Engineer: The target is a bacterial DUF1573 domain-containing protein: MEPQVAVRQISAKRVATGTWTTEWEIRNLGAASLKILAARFPHGKFRWQELEFAPAIDLGSKEARKLKLEVRCEEPAGAEVENAFLILRVLQREEPWLILARLRVRVSEDGAPATTTELITAQRVGFSSQRAGG

The starting nanobody, numbered sequentially rather than by an antibody scheme, is: QVQLVESGGGLVQAGGSLRLSCAASGSTVSSSITGWYRQAPGKQRELVATILPGDITLYADSVKGRFTISRDNAKNTVYLQMNSLKPEDTAVYYCRHLRLRGKSADDYWGQGTQVTVSS

In silico complex, binder last:
């Protein structure tokens, strides 16, 4: 019953020295609708934009949506970084989940981060009548 | 073969602290996703905290600021420091270890350790 998604980076566009806008396609492979609440990419070598969506992004069965995240990438061309993660916080049937997309990052000749999605896992975050909140 | 040894649970008064340990053998925690889930009676198992390669940490909102997950690579052990414990933290706590293997992962669970927080 865990959410099933595909995640891939579509592009990276330079917006300033060392700063890139990356575009991502997120596809719902499952039968249940998803709501995407937030996206983040925490990593020590890259500073990524973290976003909360208001309103949440609806992603129906088999539908895809595009997301944009800004990242600082100052690693040299040809560098590879394993075990980077794009992390999505989602609701499926009102249950909160974290989706972890494990990425390999290769820095292209122009300095852009180019990622390959290697594995997607899901982790149930919370369940009950308790409200999520700070 | 992968083995997970959990320790550090017990009974503690509200406001108290406990430290859980998950020592792994047969798999390296620094390159794996390792964390803690908990299950209270009548509830489904839920993520408490997890640590990813690169020391990226994730927390359930209900424990942020009170719990800290950490990793000792030399001891191949992941810790959960639980401070300011509340009765609602009472649960069986499970170590979950995902050994990452290319485009797949092997999923391992500990046997669980009871944490009981009295009011």
């Amino acid at each position: 019953m865990e959410p099933q998604v595909a995640v891939r980076q579509i592009s990276a566009k330079r917006v300033a020295t060392g700063t890139w806008t990356t575009e991502w396609e997120i596809r719902n492979l499952g039968a249940a609708s998803l709501k995407i609440l937030a996206a983040r990419f925490p990593h020590g070598k890259f500073r990524w934009q973290e976003l909360e969506f208001a309103p949440a992004i609806d992603l129906g069965s088999k539908e895809a949506r595009k997301l944009k995240l800004e990242v600082r990438c100052e690693e040299p061309a040809g560098a590879e970084v394993e075990n980077a993660f794009l992390i999505l916080r989602v609701l499926q049937r009102e249950e909160p989940w974290l989706i972890l997309a494990r990425l390999r990052v290769r820095v292209s000749e122009d300095g852009a981060p180019a990622t390959t999605t290697e594995l997607i896992t899901a982790q149930r975050v919370g369940f009950s009548s308790q409200r999520a909140g700070g | 073969q992968v083995q997970l040894v959990e320790s550090g649970g017990g009974l503690v008064q509200a406001g108290g602290s406990l430290r859980l340990s998950c020592a792994a053998s047969g798999s390296t925690v620094s390159s794996s996703i390792t964390g803690w889930y908990r299950q209270a009676p009548g509830k489904q198992r839920e993520l408490v905290a997890t640590i990813l390669p690169g020391d990226i940490t994730l927390y359930a909102d209900s424990v942020k600021g009170r719990f800290t997950i950490s990793r000792d690579n030399a001891k191949n052990t992941v810790y959960l420091q639980m401070n300011s414990l509340k009765p609602e933290d009472t649960a069986v706590y499970y170590c979950r270890h995902l050994r990452l293997r290319g485009k797949s992962a092997d999923d391992y669970w500990g046997q669980g350790t009871q944490v009981t927080v009295s009011s």

Analyst: All structures here are modelled, and the effects on binding are predicted from them, not measured.

Engineer: In the binder's CDR2, I56 rests against target P42. What does I56L do?

Analyst: The mutant is a poorer predicted binder, so I56 stays. Leucine keeps target P42 and also reaches H43, so the contacts don't explain the loss.

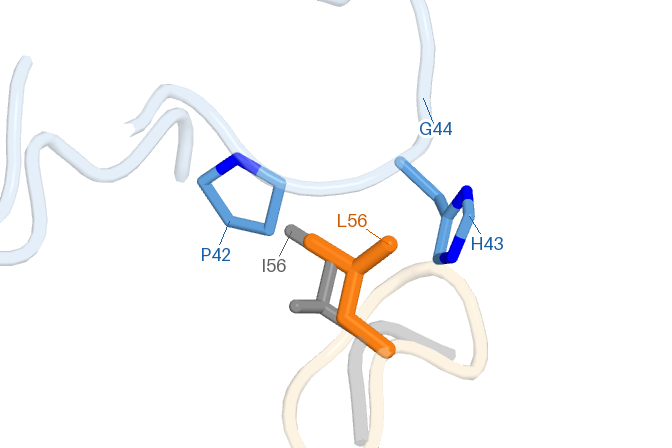
I56L near target P42, H43 and G44, with the old side chain gray, the new one orange and target residues blue. In every panel, a dashed line is a polar contact in that particular model; the discussion ignores those that don't recur across predictions.

Engineer: What about P53L with L100R? Binder P53 touches target N83 and F85, and binder L100, in CDR3, touches target R102.

Analyst: The pair is predicted to be very damaging, and no reliable binding pose emerges. Losing proline may loosen CDR2, or the new arginine may be repelled by target R102.

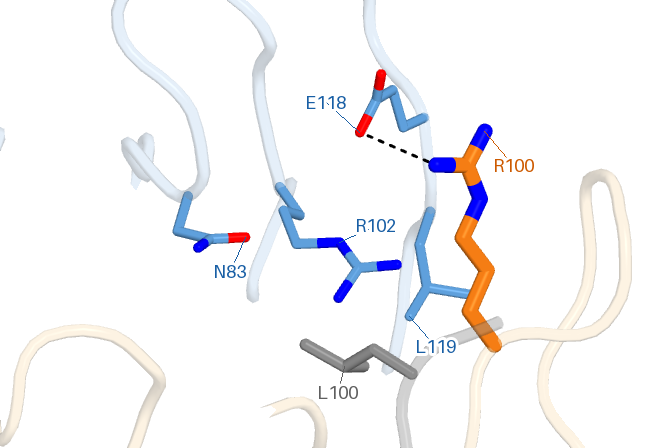
L100R with target N83, R102, E118 and L119.

Engineer: Binder L98 grazes target Q123, and binder L100 lies on target R102. How do L98M and L100V fare?

Analyst: Predicted affinity is lower, so both leucines stay. Methionine meets target T121, and valine touches target R102 and L119, but added contact evidently need not mean a better fit.

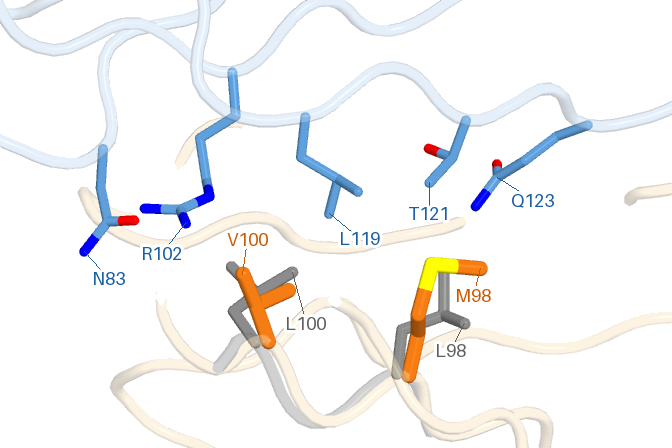
L98M and L100V among target R102, L119, T121 and Q123.

Engineer: G54 in CDR2 has no lasting contact with the target. What happens with G54N?

Analyst: It is predicted to be helpful and enters the parent sequence. Asparagine lies against target H43 and hydrogen-bonds to it and to the backbone of E82 and N83. These bonds probably outweigh the contact binder L58 loses with target L98.

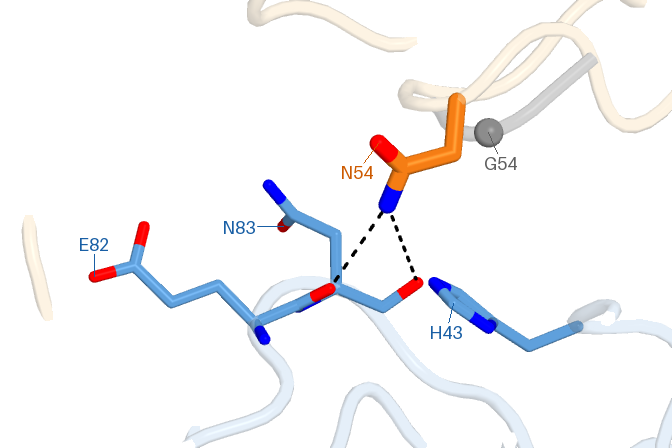
G54N beside target H43, E82 and N83.

Engineer: And T50S with K103R? T50 in CDR2 only brushes target Q123, while K103 in CDR3 leans on target E118.

Analyst: This mutant is expected to be a stronger binder, and both mutations carry forward. Serine hydrogen-bonds to target Q123, while arginine keeps target E118 and bonds to the T117 backbone. Either new bond could account for the gain.

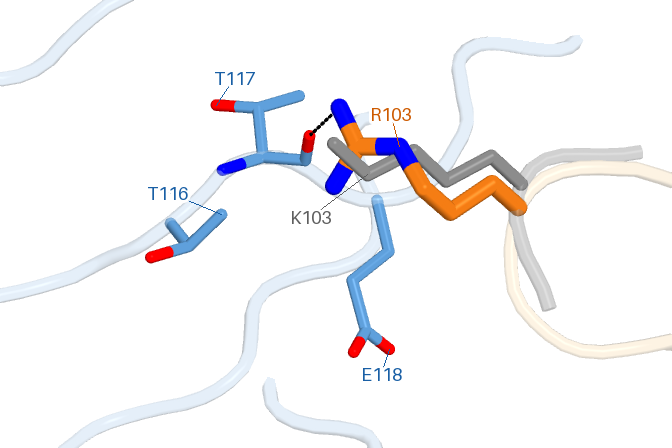
K103R alongside target T116, T117 and E118.

Engineer: In this parent sequence, binder L58 touches target I87, L98 and L100, and binder L100 still meets target R102. What of L58I with L100I?

Analyst: Predicted affinity is higher, making this the parent sequence. Binder I58 keeps target I87 and L100. Binder I100 keeps target R102 and adds L119, which binder A105 now touches too. Beta-branched side chains may fit these target strands better, though neither mutation can be credited alone.

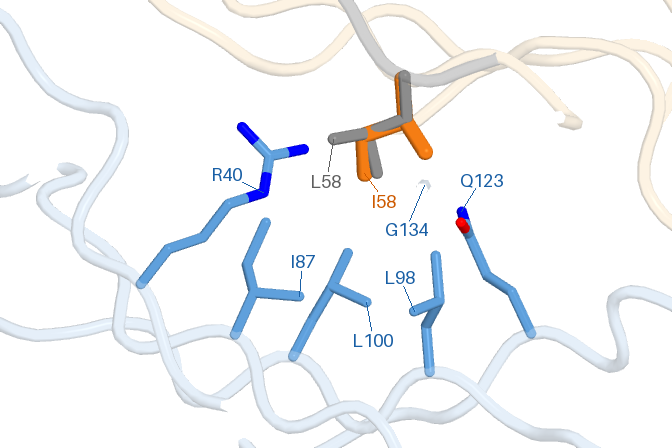
L58I facing target I87, L98 and L100.

Engineer: Binder I100 spans target R102 and L119, and binder R103 now just rests on target E118. What follows from I100L with R103G?

Analyst: Together they are predicted to be harmful, and neither is kept. Leucine loses target L119, and glycine hardly reaches target E118 or L119. Reduced packing or a floppier CDR3 could be responsible.

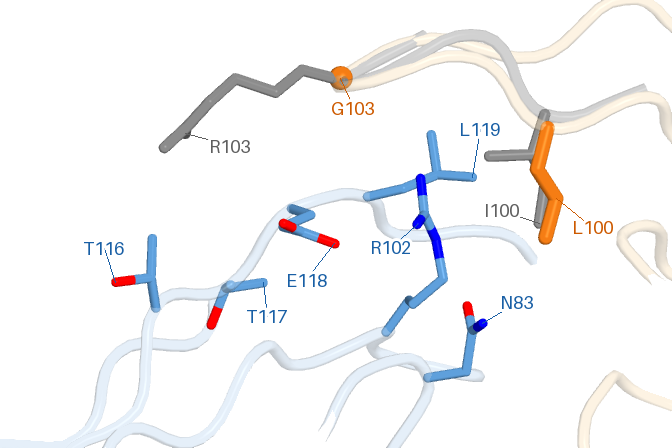
I100L and R103G near target R102, E118 and L119.

Engineer: How about Y59H with S104Y? Binder Y59 has no consistent target partner, and binder S104 only skims target L119.

Analyst: They are predicted to be tolerated, with about no change, so the parent sequence stands. Histidine finds no steady partner either, and tyrosine still only skims target L119, suggesting both positions are peripheral.

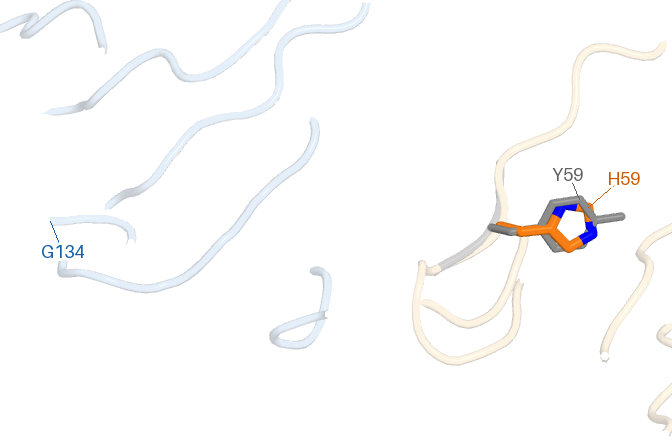
Y59H shown with target G134.

Engineer: Binder L52 contacts target F85 and L100, and binder I56 now covers target P42, H43 and F85. What do L52P and I56R do?

Analyst: The mutant is a far poorer predicted binder and cannot be placed on the target with confidence. Proline may distort CDR2, and arginine may be too long and charged for this largely nonpolar patch.

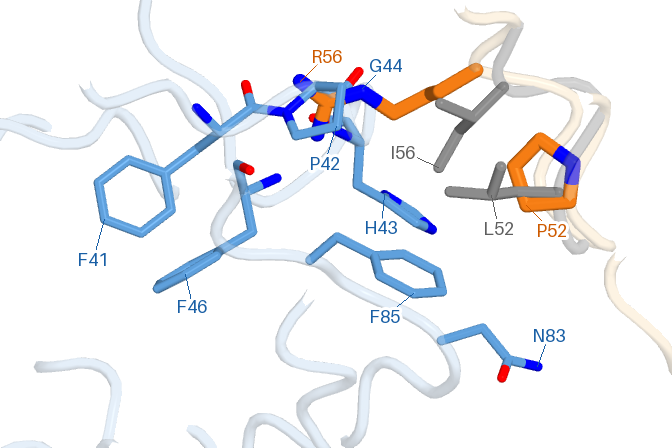
L52P and I56R laid onto the parent's pose, near target P42, H43 and F85.

Engineer: I33 in CDR1 also touches target F85, and binder S50 bonds to target Q123. What about I33A with S50R?

Analyst: Predicted affinity is much lower, and the model settles on no dependable pose. Alanine probably leaves target F85 less covered, while arginine may not fit where serine sits.

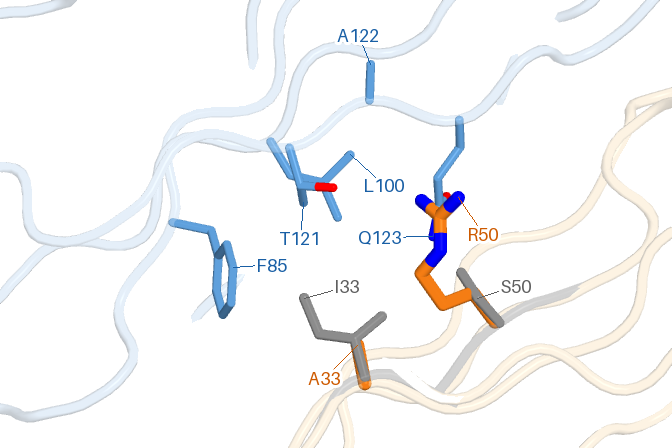
I33A and S50R laid onto the parent's pose, with target F85, L100 and Q123.

Engineer: In CDR3, R96 hydrogen-bonds to the backbone of target A122, and binder L98 sits against target T121. How does R96I with L98A compare?

Analyst: It is expected to be a weaker binder and is dropped. Neither new residue holds a target contact, and binder I33 loses target F85. The longer originals may help seat the neighbouring loop as well as their own.

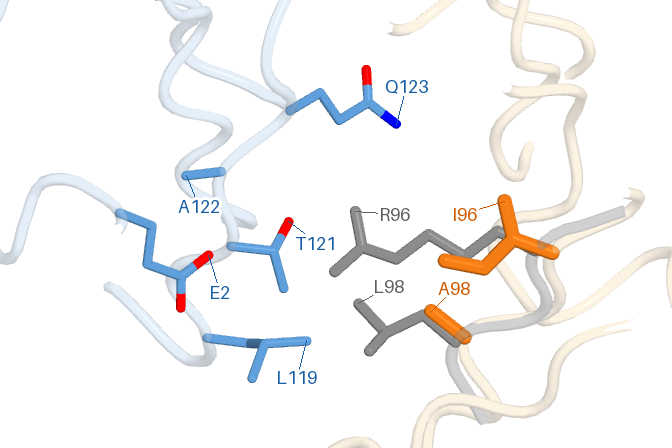
R96I and L98A opposite target T121, A122 and Q123.

Engineer: What does I56S do alone, given that isoleucine's contacts with target P42, H43 and F85?

Analyst: It is predicted to be harmless but no real gain, so I56 remains. Serine keeps target P42 and bonds to the H43 backbone. Meanwhile binder N54 loses target H43, and binder L52 loses target L100, so gains and losses may cancel.

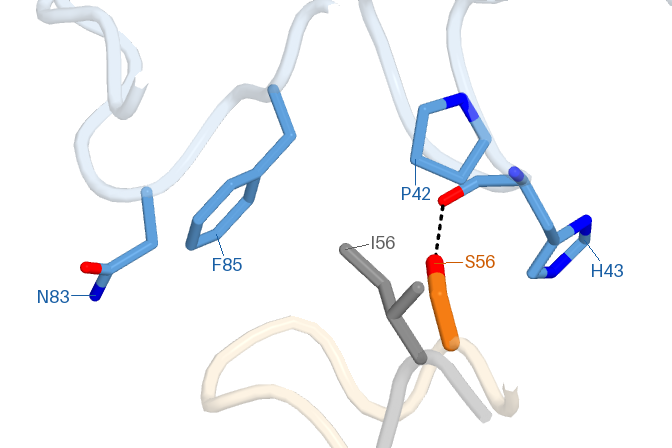
I56S beside target P42, H43, N83 and F85.

Engineer: And S50T with L98E? Binder S50 has its bond to target Q123, and binder L98 its contact with target T121.

Analyst: That combination is predicted to be severely harmful. Threonine touches target Q123 without the hydrogen bond, and glutamate scarcely meets target T121 or Q123. The lost bond and an unpaired charge replacing nonpolar packing are both plausible costs.

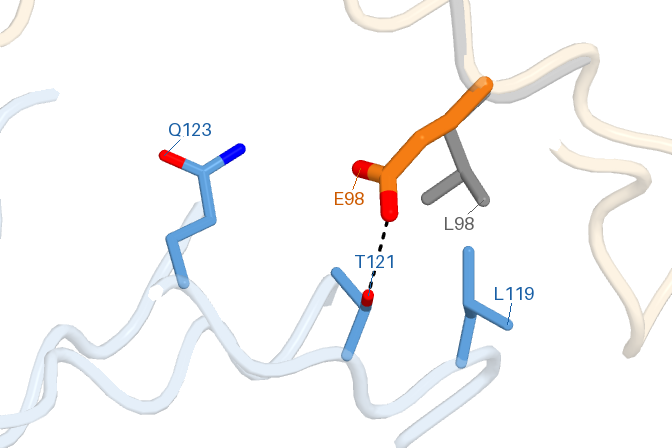
L98E near target L119, T121 and Q123.

Engineer: Binder S104 lightly brushes target L119, while binder A105 sits against it. What comes of S104R with A105E?

Analyst: The mutant is expected to be a much weaker binder, and its placement is uncertain. Charged side chains may suit this hydrophobic leucine poorly, though their separate effects are unknown.

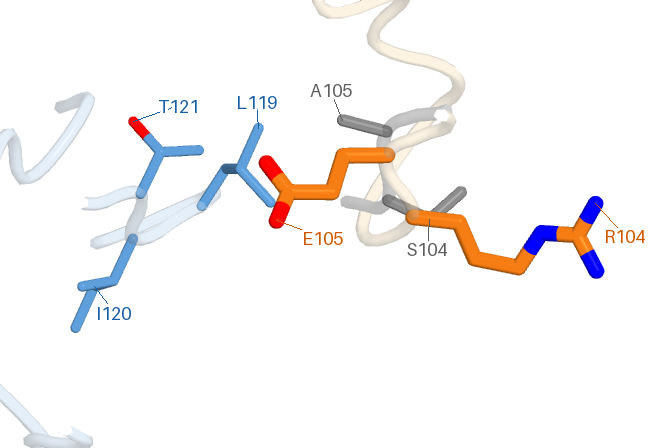
S104R and A105E by target L119, I120 and T121.

Engineer: What about R96N with R103E? These binder arginines bond to the target's A122 backbone and lean on its E118, respectively.

Analyst: Predicted affinity is far lower, and the binder shifts position. Asparagine only grazes target N83 and R102. Glutamate forms a salt bridge and a backbone hydrogen bond with target R40, but lies near the like-charged target E50. The new arrangement apparently cannot replace the original CDR3 contacts.

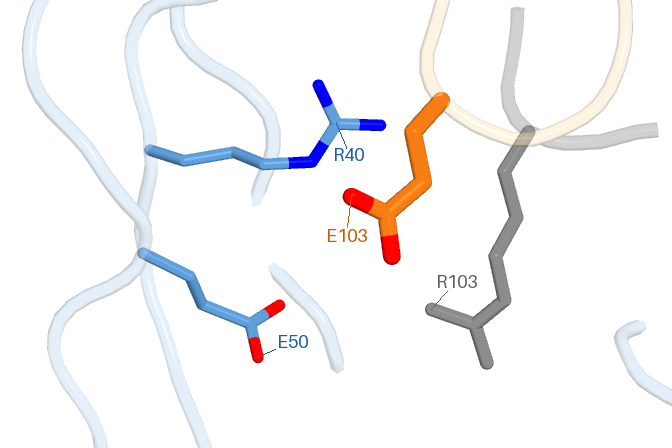
R103E with target R40 and E50, the old binder laid onto the new pose.

Engineer: Which sequence is best overall?

Analyst: The one carrying T50S, G54N, L58I, L100I and K103R is a far better predicted binder than the start, with a confidently modelled interface: QVQLVESGGGLVQAGGSLRLSCAASGSTVSSSITGWYRQAPGKQRELVASILPNDITIYADSVKGRFTISRDNAKNTVYLQMNSLKPEDTAVYYCRHLRIRGRSADDYWGQGTQVTVSS

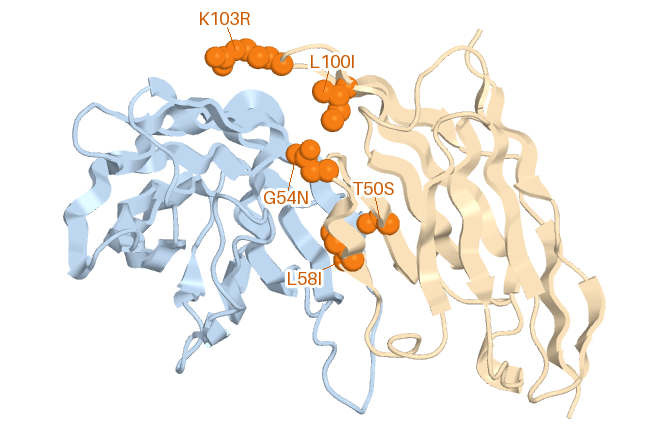
The whole final complex, with the target pale blue, the binder pale orange and side chains that differ from the start as orange spheres.

Engineer: What does this target want from a binder?

Analyst: The predictions favor nonpolar cover from binder I33, L52, P53 and I58 over the target patch formed by F85, I87 and L100. Around it, they favor compact hydrogen-bonding residues: binder N54 for target H43 and the E82 backbone, and binder S50 for target Q123. Binder position 56 accepts isoleucine or serine, while leucine fares worse in the starting sequence.

In CDR3, they favor arginine at 96 and 103, for the target's A122 backbone and E118, and aliphatic residues at 98, 100 and 105 against target T121, R102 and L119. Backbone hydrogen bonds also join binder G102 to target R102, and framework R45 and L47 to target R124.

They disfavor mutants that put charge at binder 50, 56, 98, 100 or 104 and 105, replace either of those arginines, shrink I33, add proline at 52 or remove it at 53. All those warnings come from paired mutations, and among the predicted gains only G54N is isolated.